The target is a RelE/ParE family toxin from Turicimonas.

Target sequence: MCYKVTISKKARDDLVKLTTYLAVDCAVPITAERQRNRILEGIESLKQFPYRCKCFLTKEKFQGIEFRTLILDPWQVIFVIDEKSKTVDIVRILSSRMDLPSHLQKQFSLRP

Starting minibinder sequence: MKELIREQIEILEKNPDKVKEISKIFREVLKFYPKASKLFNDNPYERYEEDPEDLIRVFKDLLEYAENQ

Predicted starting complex, target first:
């Protein structure tokens, strides 16, 4: 059985930002489309075996929320799994070089 | 194959320190499911082989996958 994959508004905004940056600021529109498709295919793949991706942060640090990352260098797709509903929720799409603990704490107003 | 998968889940639940041993069995079982195996091969940053809870989860997902084939 497949997991249901949902993409948050913030993650959709992330994808628009990265594709616009590549297509317009870097003037590589073919690369931008290629990266967009690569990311979307990676997200689709999470319908199956999402626990294959490592848990980035321990659930105790974020009150039981286990953030996982799918590495698609130079990008990373941050997601959470809700096993009860069999849902994978895509939270962010970021550069692989980004400091995830700081960004996630600010975004979710979570305590360390 | 399904019974083998169920047996490994039970063993790992009772003996989490055997995660490295049982992860080798998981890799051998994956060879019988080539589409599933490709997903694991395309993601080289896999810590499930060192995490018993994650290994249990991927085994359970594989059992469900096998039941739907």
């Amino acid at each position: 059985m497949c997991y249901k994959v949902t993409i948050s508004k913030k993650a959709r905004d992330d994808l628009v930002k990265l594709t616009t940056y590549l297509a317009v600021d870097c003037a590589v529109p073919i690369t931008a489309e290629r990266q967009r498709n690569r990311i979307l295919e990676g997200i689709e793949s999470l319908k199956q075996f999402p626990y294959r991706c490592k848990c980035f942060l321990t659930k105790e640090k974020f009150q039981g929320i286990e953030f996982r990352t799918l590495i698609l260098d130079p990008w990373q797709v941050i997601f959470v799994i809700d096993e009860k509903s069999k849902t994978v929720d895509i939270v962010r799409i970021l550069s692989s070089r980004m400091d995830l603990p700081s960004h996630l704490q600010k975004q979710f107003s979570l305590r360390p | 194959m399904k019974e083998l998968i169920r047996e490994q889940i039970e063993i790992l639940e009772k003996n989490p320190d055997k995660v490295k041993e049982i992860s080798k069995i998981f890799r051998e079982v994956l060879k019988f499911y080539p589409k599933a195996s490709k997903l694991f091969n395309d993601n080289p940053y896999e810590r499930y082989e060192e995490d018993p809870e994650d290994l249990i989860r991927v085994f359970k997902d594989l059992l469900e996958y096998a039941e739907n084939q």

All structures and binding effects described here come from computer prediction rather than measurement.

Problem: The starting design is the first parent, the design a mutant is made from and compared with. What does Tyr45Phe + Arg57His do to it?

Solution: The mutant is expected to be a stronger binder and becomes the parent. In the binder's fourth helix, His57 trades arginine's salt bridge to target Glu83 for packing against it, and still lies against target Tyr51. Loop residue 45 loses its hold on target Ile71, while binder Leu39, Asn43 and Arg47 gain contacts with target Phe49, Arg52 and Tyr51, respectively. The pair may seat the binder better, but neither mutation can be credited alone.

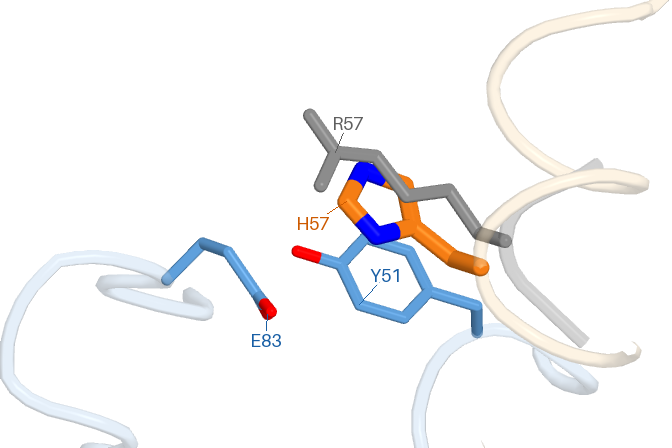
Arg57His beside target Tyr51 and Glu83, with the old side chain gray, the new one orange and target residues blue. Each close-up shows one of several predicted models, with close polar atoms joined by dashes; the text goes by what most predictions agree on, which may be fewer bonds.

Problem: How do the loop mutations Asn43Gln + Tyr48Gly affect binding?

Solution: They are predicted to be neutral, and the parent stays. Asn43 hydrogen-bonds to the backbone of target Arg52, whereas the longer Gln43 reaches target Cys53, Leu70 and Ile71, bonding to the Ile71 backbone. Binder Tyr48 had only grazed the target. However, binder Arg47 loses its bonds to the target backbone and Leu39 leaves target Phe49, so gains and losses may cancel.

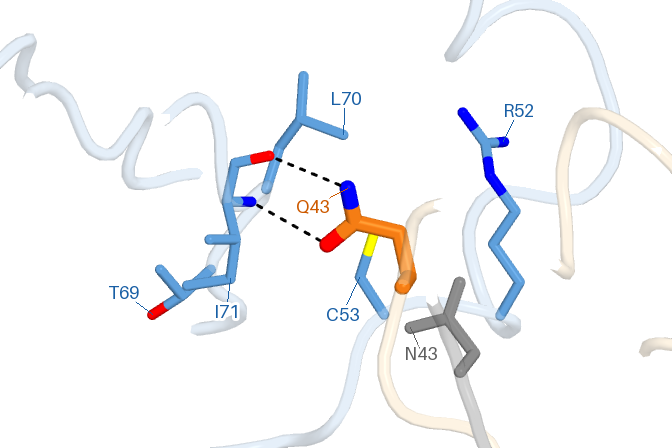
Asn43Gln with target Arg52, Cys53, Leu70 and Ile71.

Problem: What follows from Leu39Phe + Asp54Asn + Asp61His?

Solution: A much weaker binder is expected. Phe39, in the third helix, adds contacts with target Ser45 and Gln48, and His61, in the fourth, adds target Met1, Tyr3 and Tyr51. Asn54, also in the fourth helix, bonds to the target Tyr51 backbone but reduces the salt bridge with target Arg68 to a hydrogen bond. That lost charge pairing may contribute, and the broader contact evidently does not rescue the mutant.

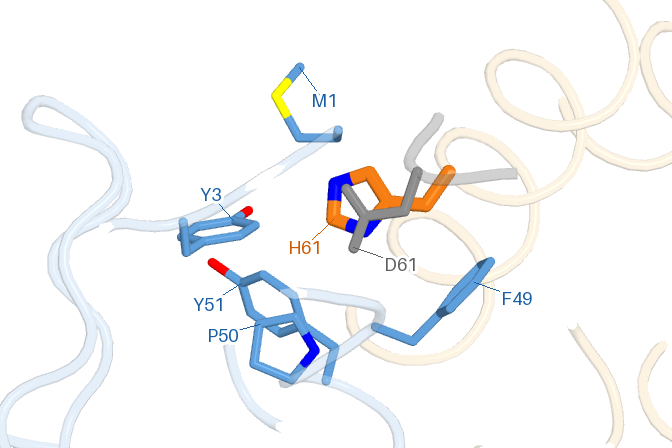
Asp61His with target Met1, Tyr3, Phe49 and Tyr51.

Problem: How does Leu39Glu + Arg47Ile compare with the parent?

Solution: It is predicted to be very harmful, and its position on the target is too uncertain to read new contacts. In the parent, Leu39 rests on target Phe49 and Arg52, and loop residue Arg47 bonds to the backbone of target Tyr51 and Arg52. Glutamate would bring charge to a partly nonpolar site, and isoleucine's side chain cannot form hydrogen bonds. Either could matter.

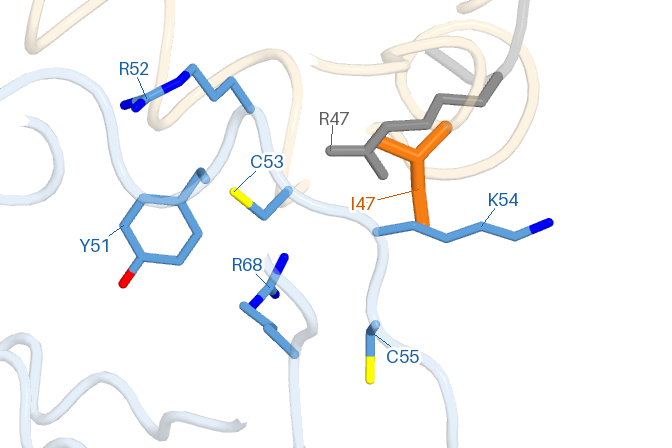
Arg47Ile with target Tyr51, Arg52, Lys54 and Arg68.

Problem: What is the effect of Ala36Ile + Arg47Gln?

Solution: The mutant is expected to be a weaker binder. Ile36, in the third helix, touches target Phe49 as alanine did, but binder Leu39 and Tyr65 lose that ring, perhaps because the branched side chain crowds them. Gln47 also keeps none of arginine's contacts with target Tyr51, Arg52 and Lys54. The two effects cannot be separated.

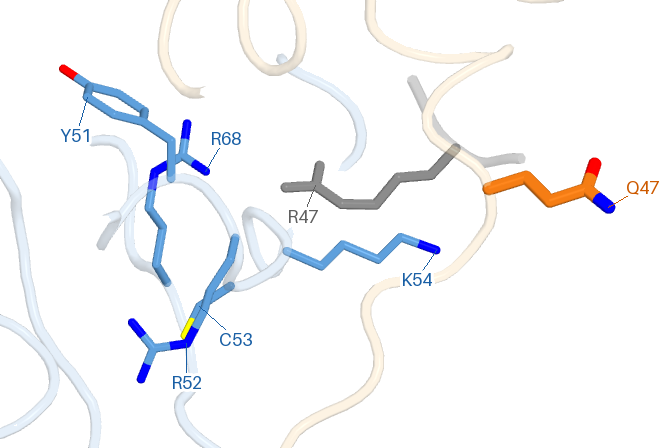
Arg47Gln with target Tyr51, Arg52 and Lys54.

Problem: What does Ser37Gln + Asn43Gln + Val58Asn do?

Solution: This combination is predicted to be helpful, and all three mutations carry forward. Gln43 reaches target Cys53, Leu70 and Ile71 with its backbone hydrogen bond as before, this time also staying against target Arg52. In the fourth helix, Asn58 keeps valine's packing on target Tyr51 and adds a bond to its backbone. Position 37, in the third helix, has no lasting contact either way. The two amides plausibly outweigh the loss of binder Arg47's backbone bonds and Leu39's contact with target Phe49, though no mutation is isolated.

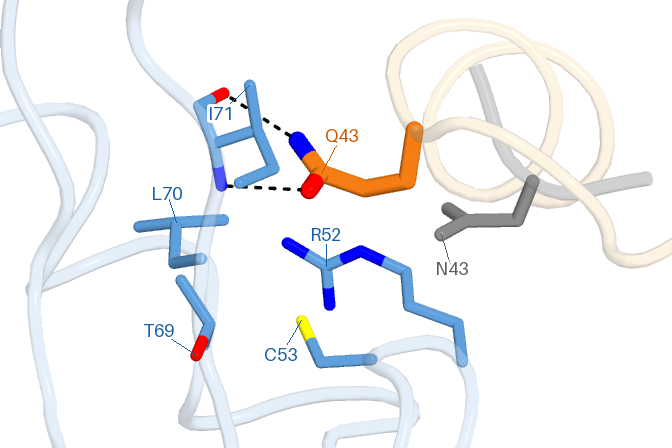
Asn43Gln with target Arg52, Cys53, Leu70 and Ile71.

Problem: How does the new parent respond to Phe40Trp + Asp54Leu + Asp61Val?

Solution: The mutant is expected to be a far weaker binder, with no reliable placement. The parent's Phe40, in the third helix, lies against target Phe49 and Arg52, where tryptophan may be too large. Leucine cannot continue Asp54's salt bridge to target Arg68, and valine, replacing Asp61 beside target Phe49, is less comfortable in a helix. These explanations remain guesses.

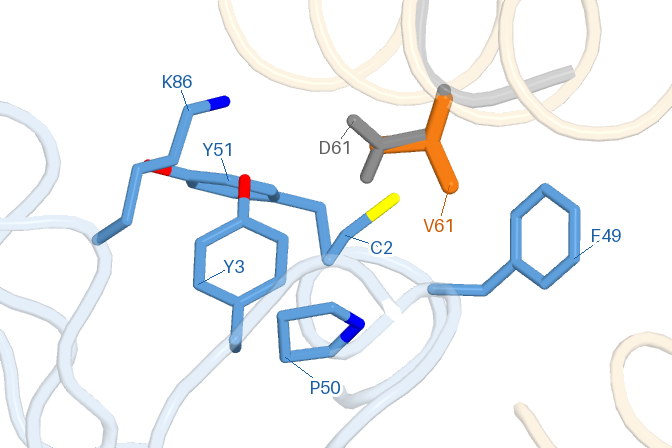
Asp61Val, laid onto the parent's pose, with target Tyr3, Phe49 and Tyr51.

Problem: What happens with Asp54Gln alone?

Solution: It is predicted to be harmful. Gln54 hydrogen-bonds to target Arg68 and the target Tyr51 backbone, and binder Asp61 gains a bond to target Tyr3, but the salt bridge is gone. This single mutation suggests that a negative charge opposite target Arg68 is worth more than the extra neutral bonds.

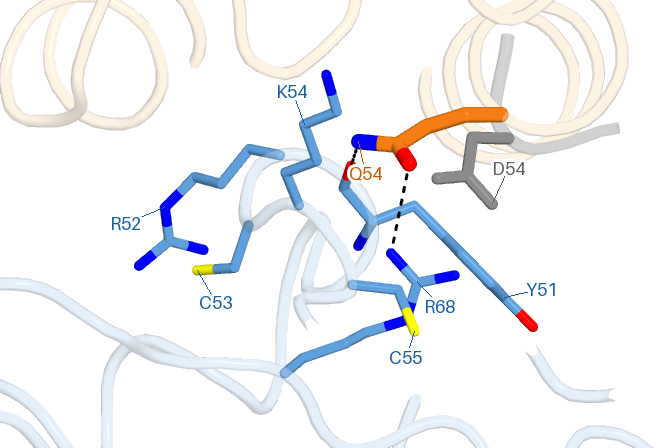
Asp54Gln with target Tyr51 and Arg68.

Problem: What is the forecast for Gln43Asn + His57Gln + Leu62Pro?

Solution: The set is predicted to be severely harmful, and no trustworthy complex emerges. Leu62 normally sits against target Phe49, and a proline there would probably distort the fourth helix, since it lacks a backbone amide hydrogen. The mutant also shortens the side chain that reaches target Ile71 and removes the His57 ring from target Tyr51 and Glu83, so proline need not be the only cause.

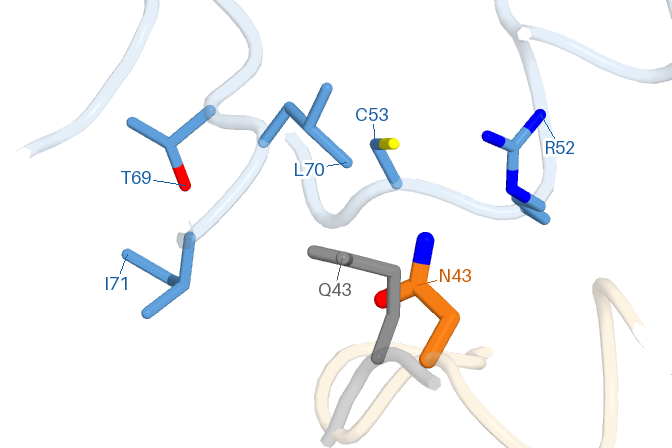
Gln43Asn with target Arg52, Cys53, Leu70 and Ile71.

Problem: What does Phe40His do on its own?

Solution: A weaker binder is expected. His40 meets target Phe49 and Arg52 just as phenylalanine does, and binder Leu39 and Tyr48 even gain contacts with that pair. The contacts therefore do not explain the drop. A smaller, more polar ring probably buries less favorably here.

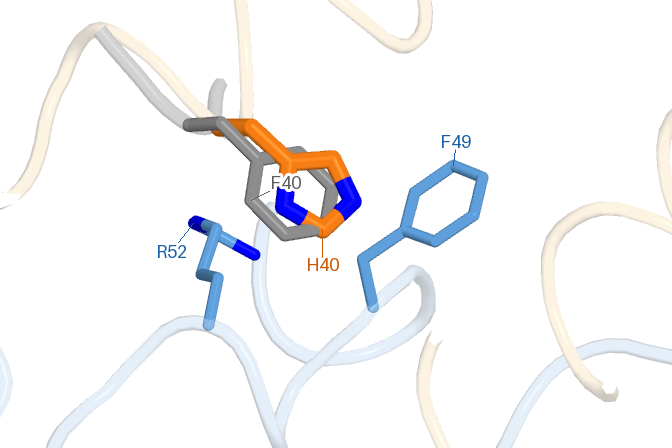
Phe40His with target Phe49 and Arg52.

Problem: How does Leu39Ala fare?

Solution: It is predicted to be harmful. Alanine keeps the hydrogen bond from the binder's backbone to target Arg52 but is too short to lie along that side chain. Binder Asp61 gains a bond to target Tyr3 without making up the difference, which suggests that leucine's nonpolar bulk is useful.

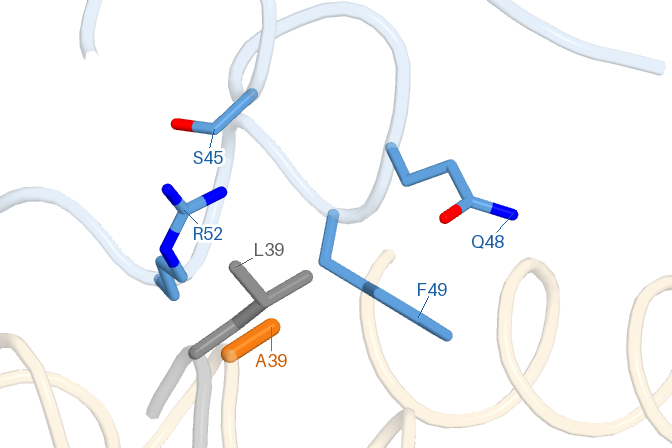
Leu39Ala with target Ser45, Gln48, Phe49 and Arg52.

Problem: What is the result of Leu62Glu?

Solution: This mutant is expected to be a weaker binder. Both side chains reach from the fourth helix to target Phe49, so the likely difference is chemical. Glutamate brings a carboxylate that prefers water up against a hydrophobic ring, with no salt bridge to the target in return.

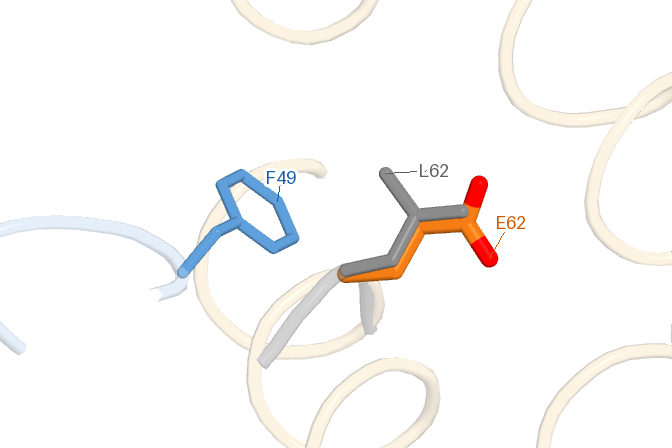
Leu62Glu with target Phe49.

Problem: How does Gln37Ala + Gln43Ser + Asn58Ala change binding?

Solution: It is predicted to be very harmful. Ser43 reaches only target Arg52, abandoning Cys53, Leu70 and Ile71. Ala58 loses both the packing and the backbone bond at target Tyr51, while position 37 remains off the interface. Binder Arg47 and Tyr48 pick up bonds to that backbone instead, but apparently cannot substitute for the two amides.

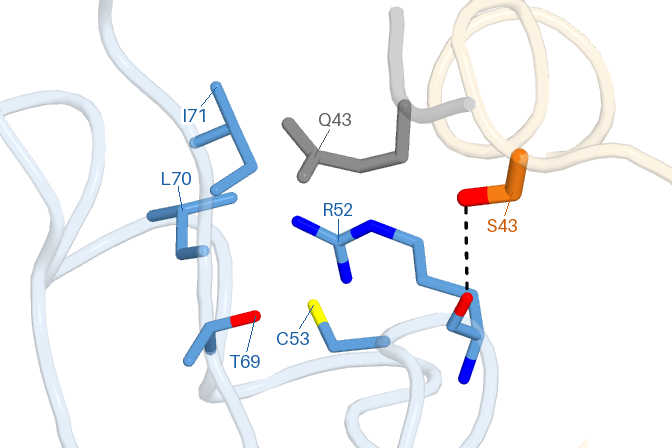
Gln43Ser with target Arg52, Cys53, Leu70 and Ile71.

Problem: What comes of Leu39Gln + Phe40Gln + His57Tyr?

Solution: The mutant is expected to be a much weaker binder. Gln40 only brushes target Phe49 and Arg52, while Tyr57 keeps histidine's partners. Gln39 bonds to the backbone of target Ser45 and Gln48, and new salt bridges join binder Asp42 to target Arg52 and binder Glu50 to target Lys54. These polar gains seem unable to replace hydrophobic packing, in keeping with Phe40His and Leu39Ala.

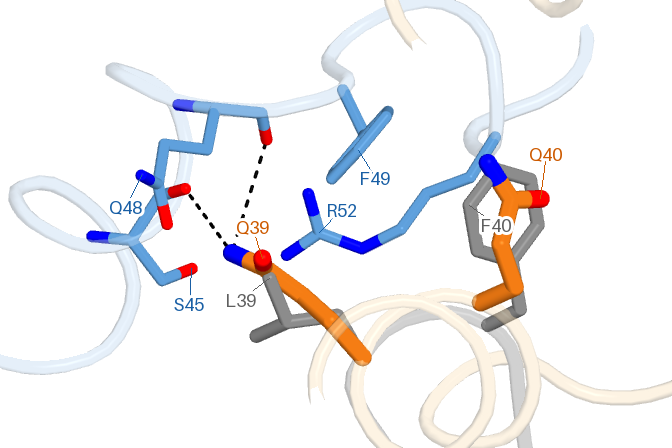
Leu39Gln + Phe40Gln with target Ser45, Gln48, Phe49 and Arg52.

Problem: What does Pro44Phe + Asn58Thr do?

Solution: The pair is predicted to be highly harmful. Loop residue Pro44 skims target Ile71, whereas Phe44 settles on target Arg52, and neighboring Gln43 loses target Cys53, Leu70 and Ile71. Proline may have held the loop in shape. Thr58 also loses the bond to the target Tyr51 backbone, so both amide anchors go, even though binder Arg47 regains its backbone bonds.

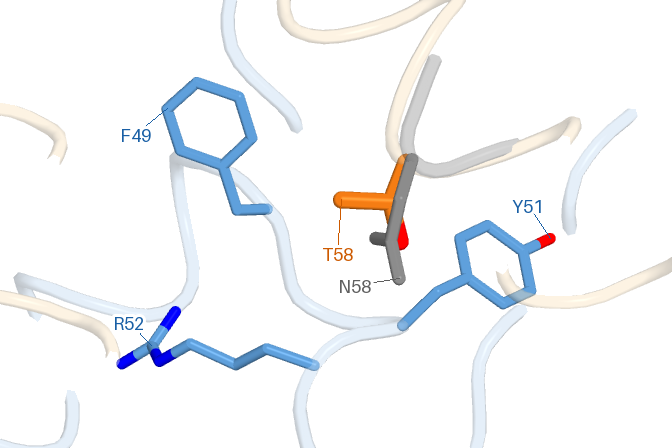
Asn58Thr with target Phe49, Tyr51 and Arg52.

Problem: How does Ala36Ser + Asp54Ser + Tyr65Arg compare with the parent?

Solution: A far weaker binder is expected. Ser54 touches target Tyr51 but offers target Arg68 only a neutral hydrogen bond. Ser36 and, in the fourth helix, Arg65 still meet target Phe49, and Arg65 adds a bond to target Gln48. The lost salt bridge and the more polar surroundings of that ring could both contribute.

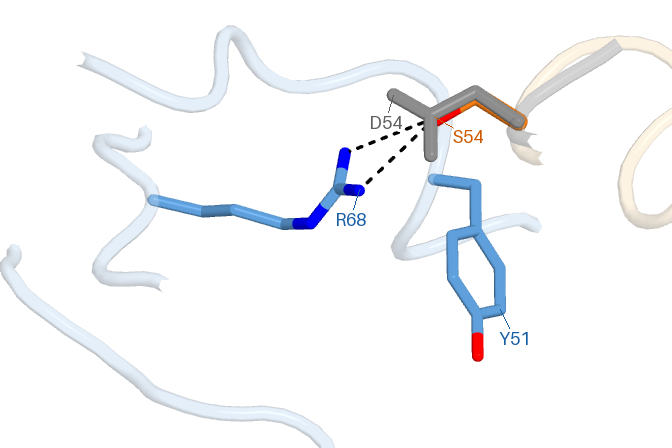
Asp54Ser with target Tyr51 and Arg68.

Problem: What is the effect of Asp54Leu + Asn58Ser + Leu62Ile?

Solution: It is predicted to be severely harmful, leaving the binding arrangement unresolved. All three mutations lie along the fourth helix. Leucine removes the charge facing target Arg68, serine may be too short to bond to the target Tyr51 backbone, and isoleucine changes the shape presented to target Phe49. Their shares of the loss are unknown.

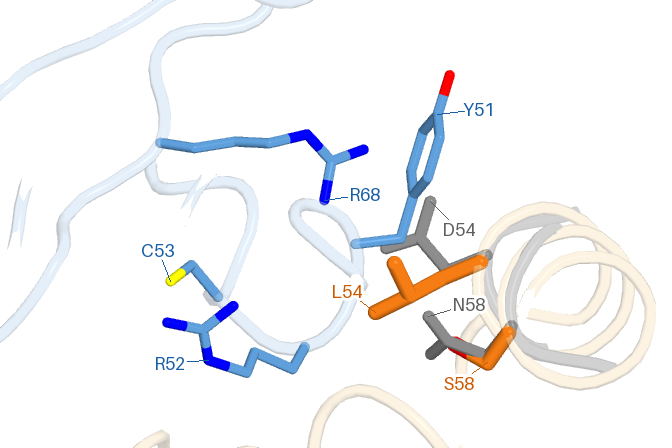
Asp54Leu + Asn58Ser, laid onto the parent's pose, with target Tyr51, Arg52 and Arg68.

Problem: What happens with Leu39Tyr?

Solution: The mutant is expected to be a weaker binder. Tyrosine keeps leucine's contacts with target Arg52 and adds target Ser45, Gln48 and Phe49. Binder Asp42 also gains a salt bridge to target Arg52, and Asp61 a bond to target Tyr3. These gains leave the loss unexplained, but together with Leu39Ala the result suggests that a medium-sized aliphatic side chain fits best.

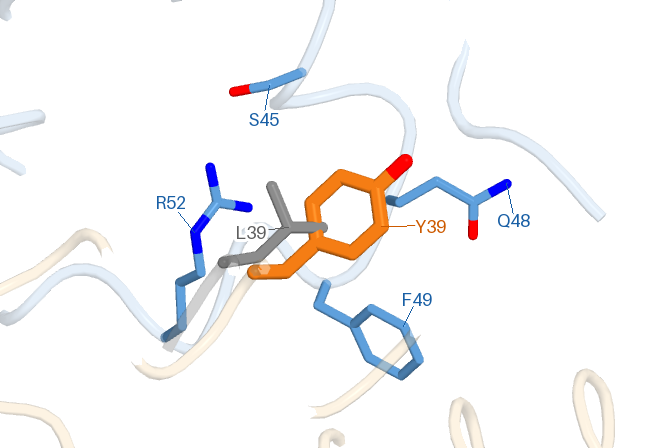
Leu39Tyr with target Ser45, Gln48, Phe49 and Arg52.

Problem: What does Tyr48Gly do by itself?

Solution: It is predicted to be helpful and is kept. Neither tyrosine nor glycine at this loop position maintains contact with the target, so any benefit is presumably indirect, perhaps from letting the loop settle more easily. The same mutation was part of a neutral pair in an earlier parent, so its value may depend on the surrounding sequence.

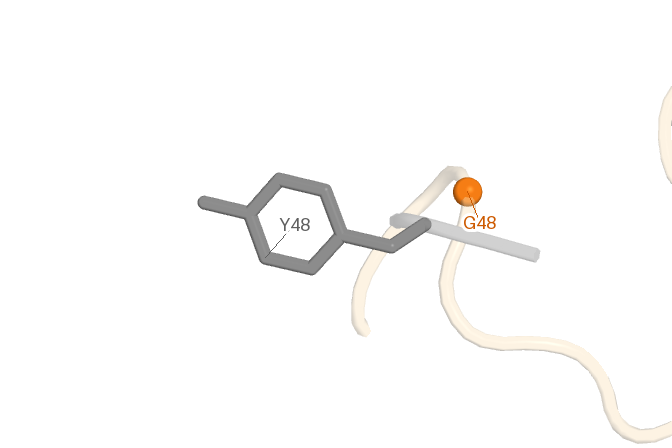
Tyr48Gly, with no target residue close enough to be drawn.

This last mutant is the best design overall and is expected to be a much stronger binder than the start, with a confidently modelled interface. It carries Ser37Gln + Asn43Gln + Tyr45Phe + Tyr48Gly + Arg57His + Val58Asn.

Final sequence: MKELIREQIEILEKNPDKVKEISKIFREVLKFYPKAQKLFNDQPFERGEEDPEDLIHNFKDLLEYAENQ

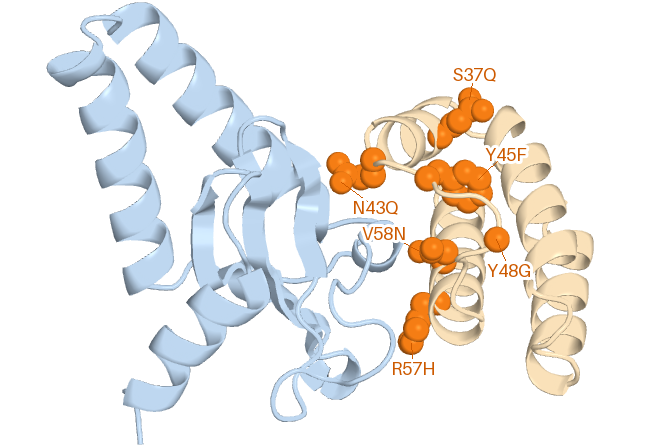
The final complex, with the target pale blue, the binder pale orange and side chains that differ from the start as orange spheres.

The predictions favor a largely hydrophobic cradle around target Phe49 and Arg52, built from binder Ala36, Leu39, Phe40, Leu62 and Tyr65, with Asp61 alongside. Single mutations support leucine at 39, phenylalanine at 40 and a nonpolar residue at 62. They also support a negative charge at 54, facing target Arg68.

Evidence from combined mutations favors amides that reach the target's backbone, with Gln43 bonding to target Ile71 and Asn58 to target Tyr51. It also favors keeping His57 against target Tyr51 and Glu83, and Pro44 beside target Ile71. Glycine is preferred at 48 in the final loop, where neighboring Glu49 forms a salt bridge with target Lys54.

The predictions argue against making the cradle more polar, shrinking or enlarging Leu39, neutralizing Asp54, shortening the two amides or putting proline in the fourth helix. Additional contacts are a poor guide on this target when they come at the cost of hydrophobic fit or the salt bridge to its Arg68.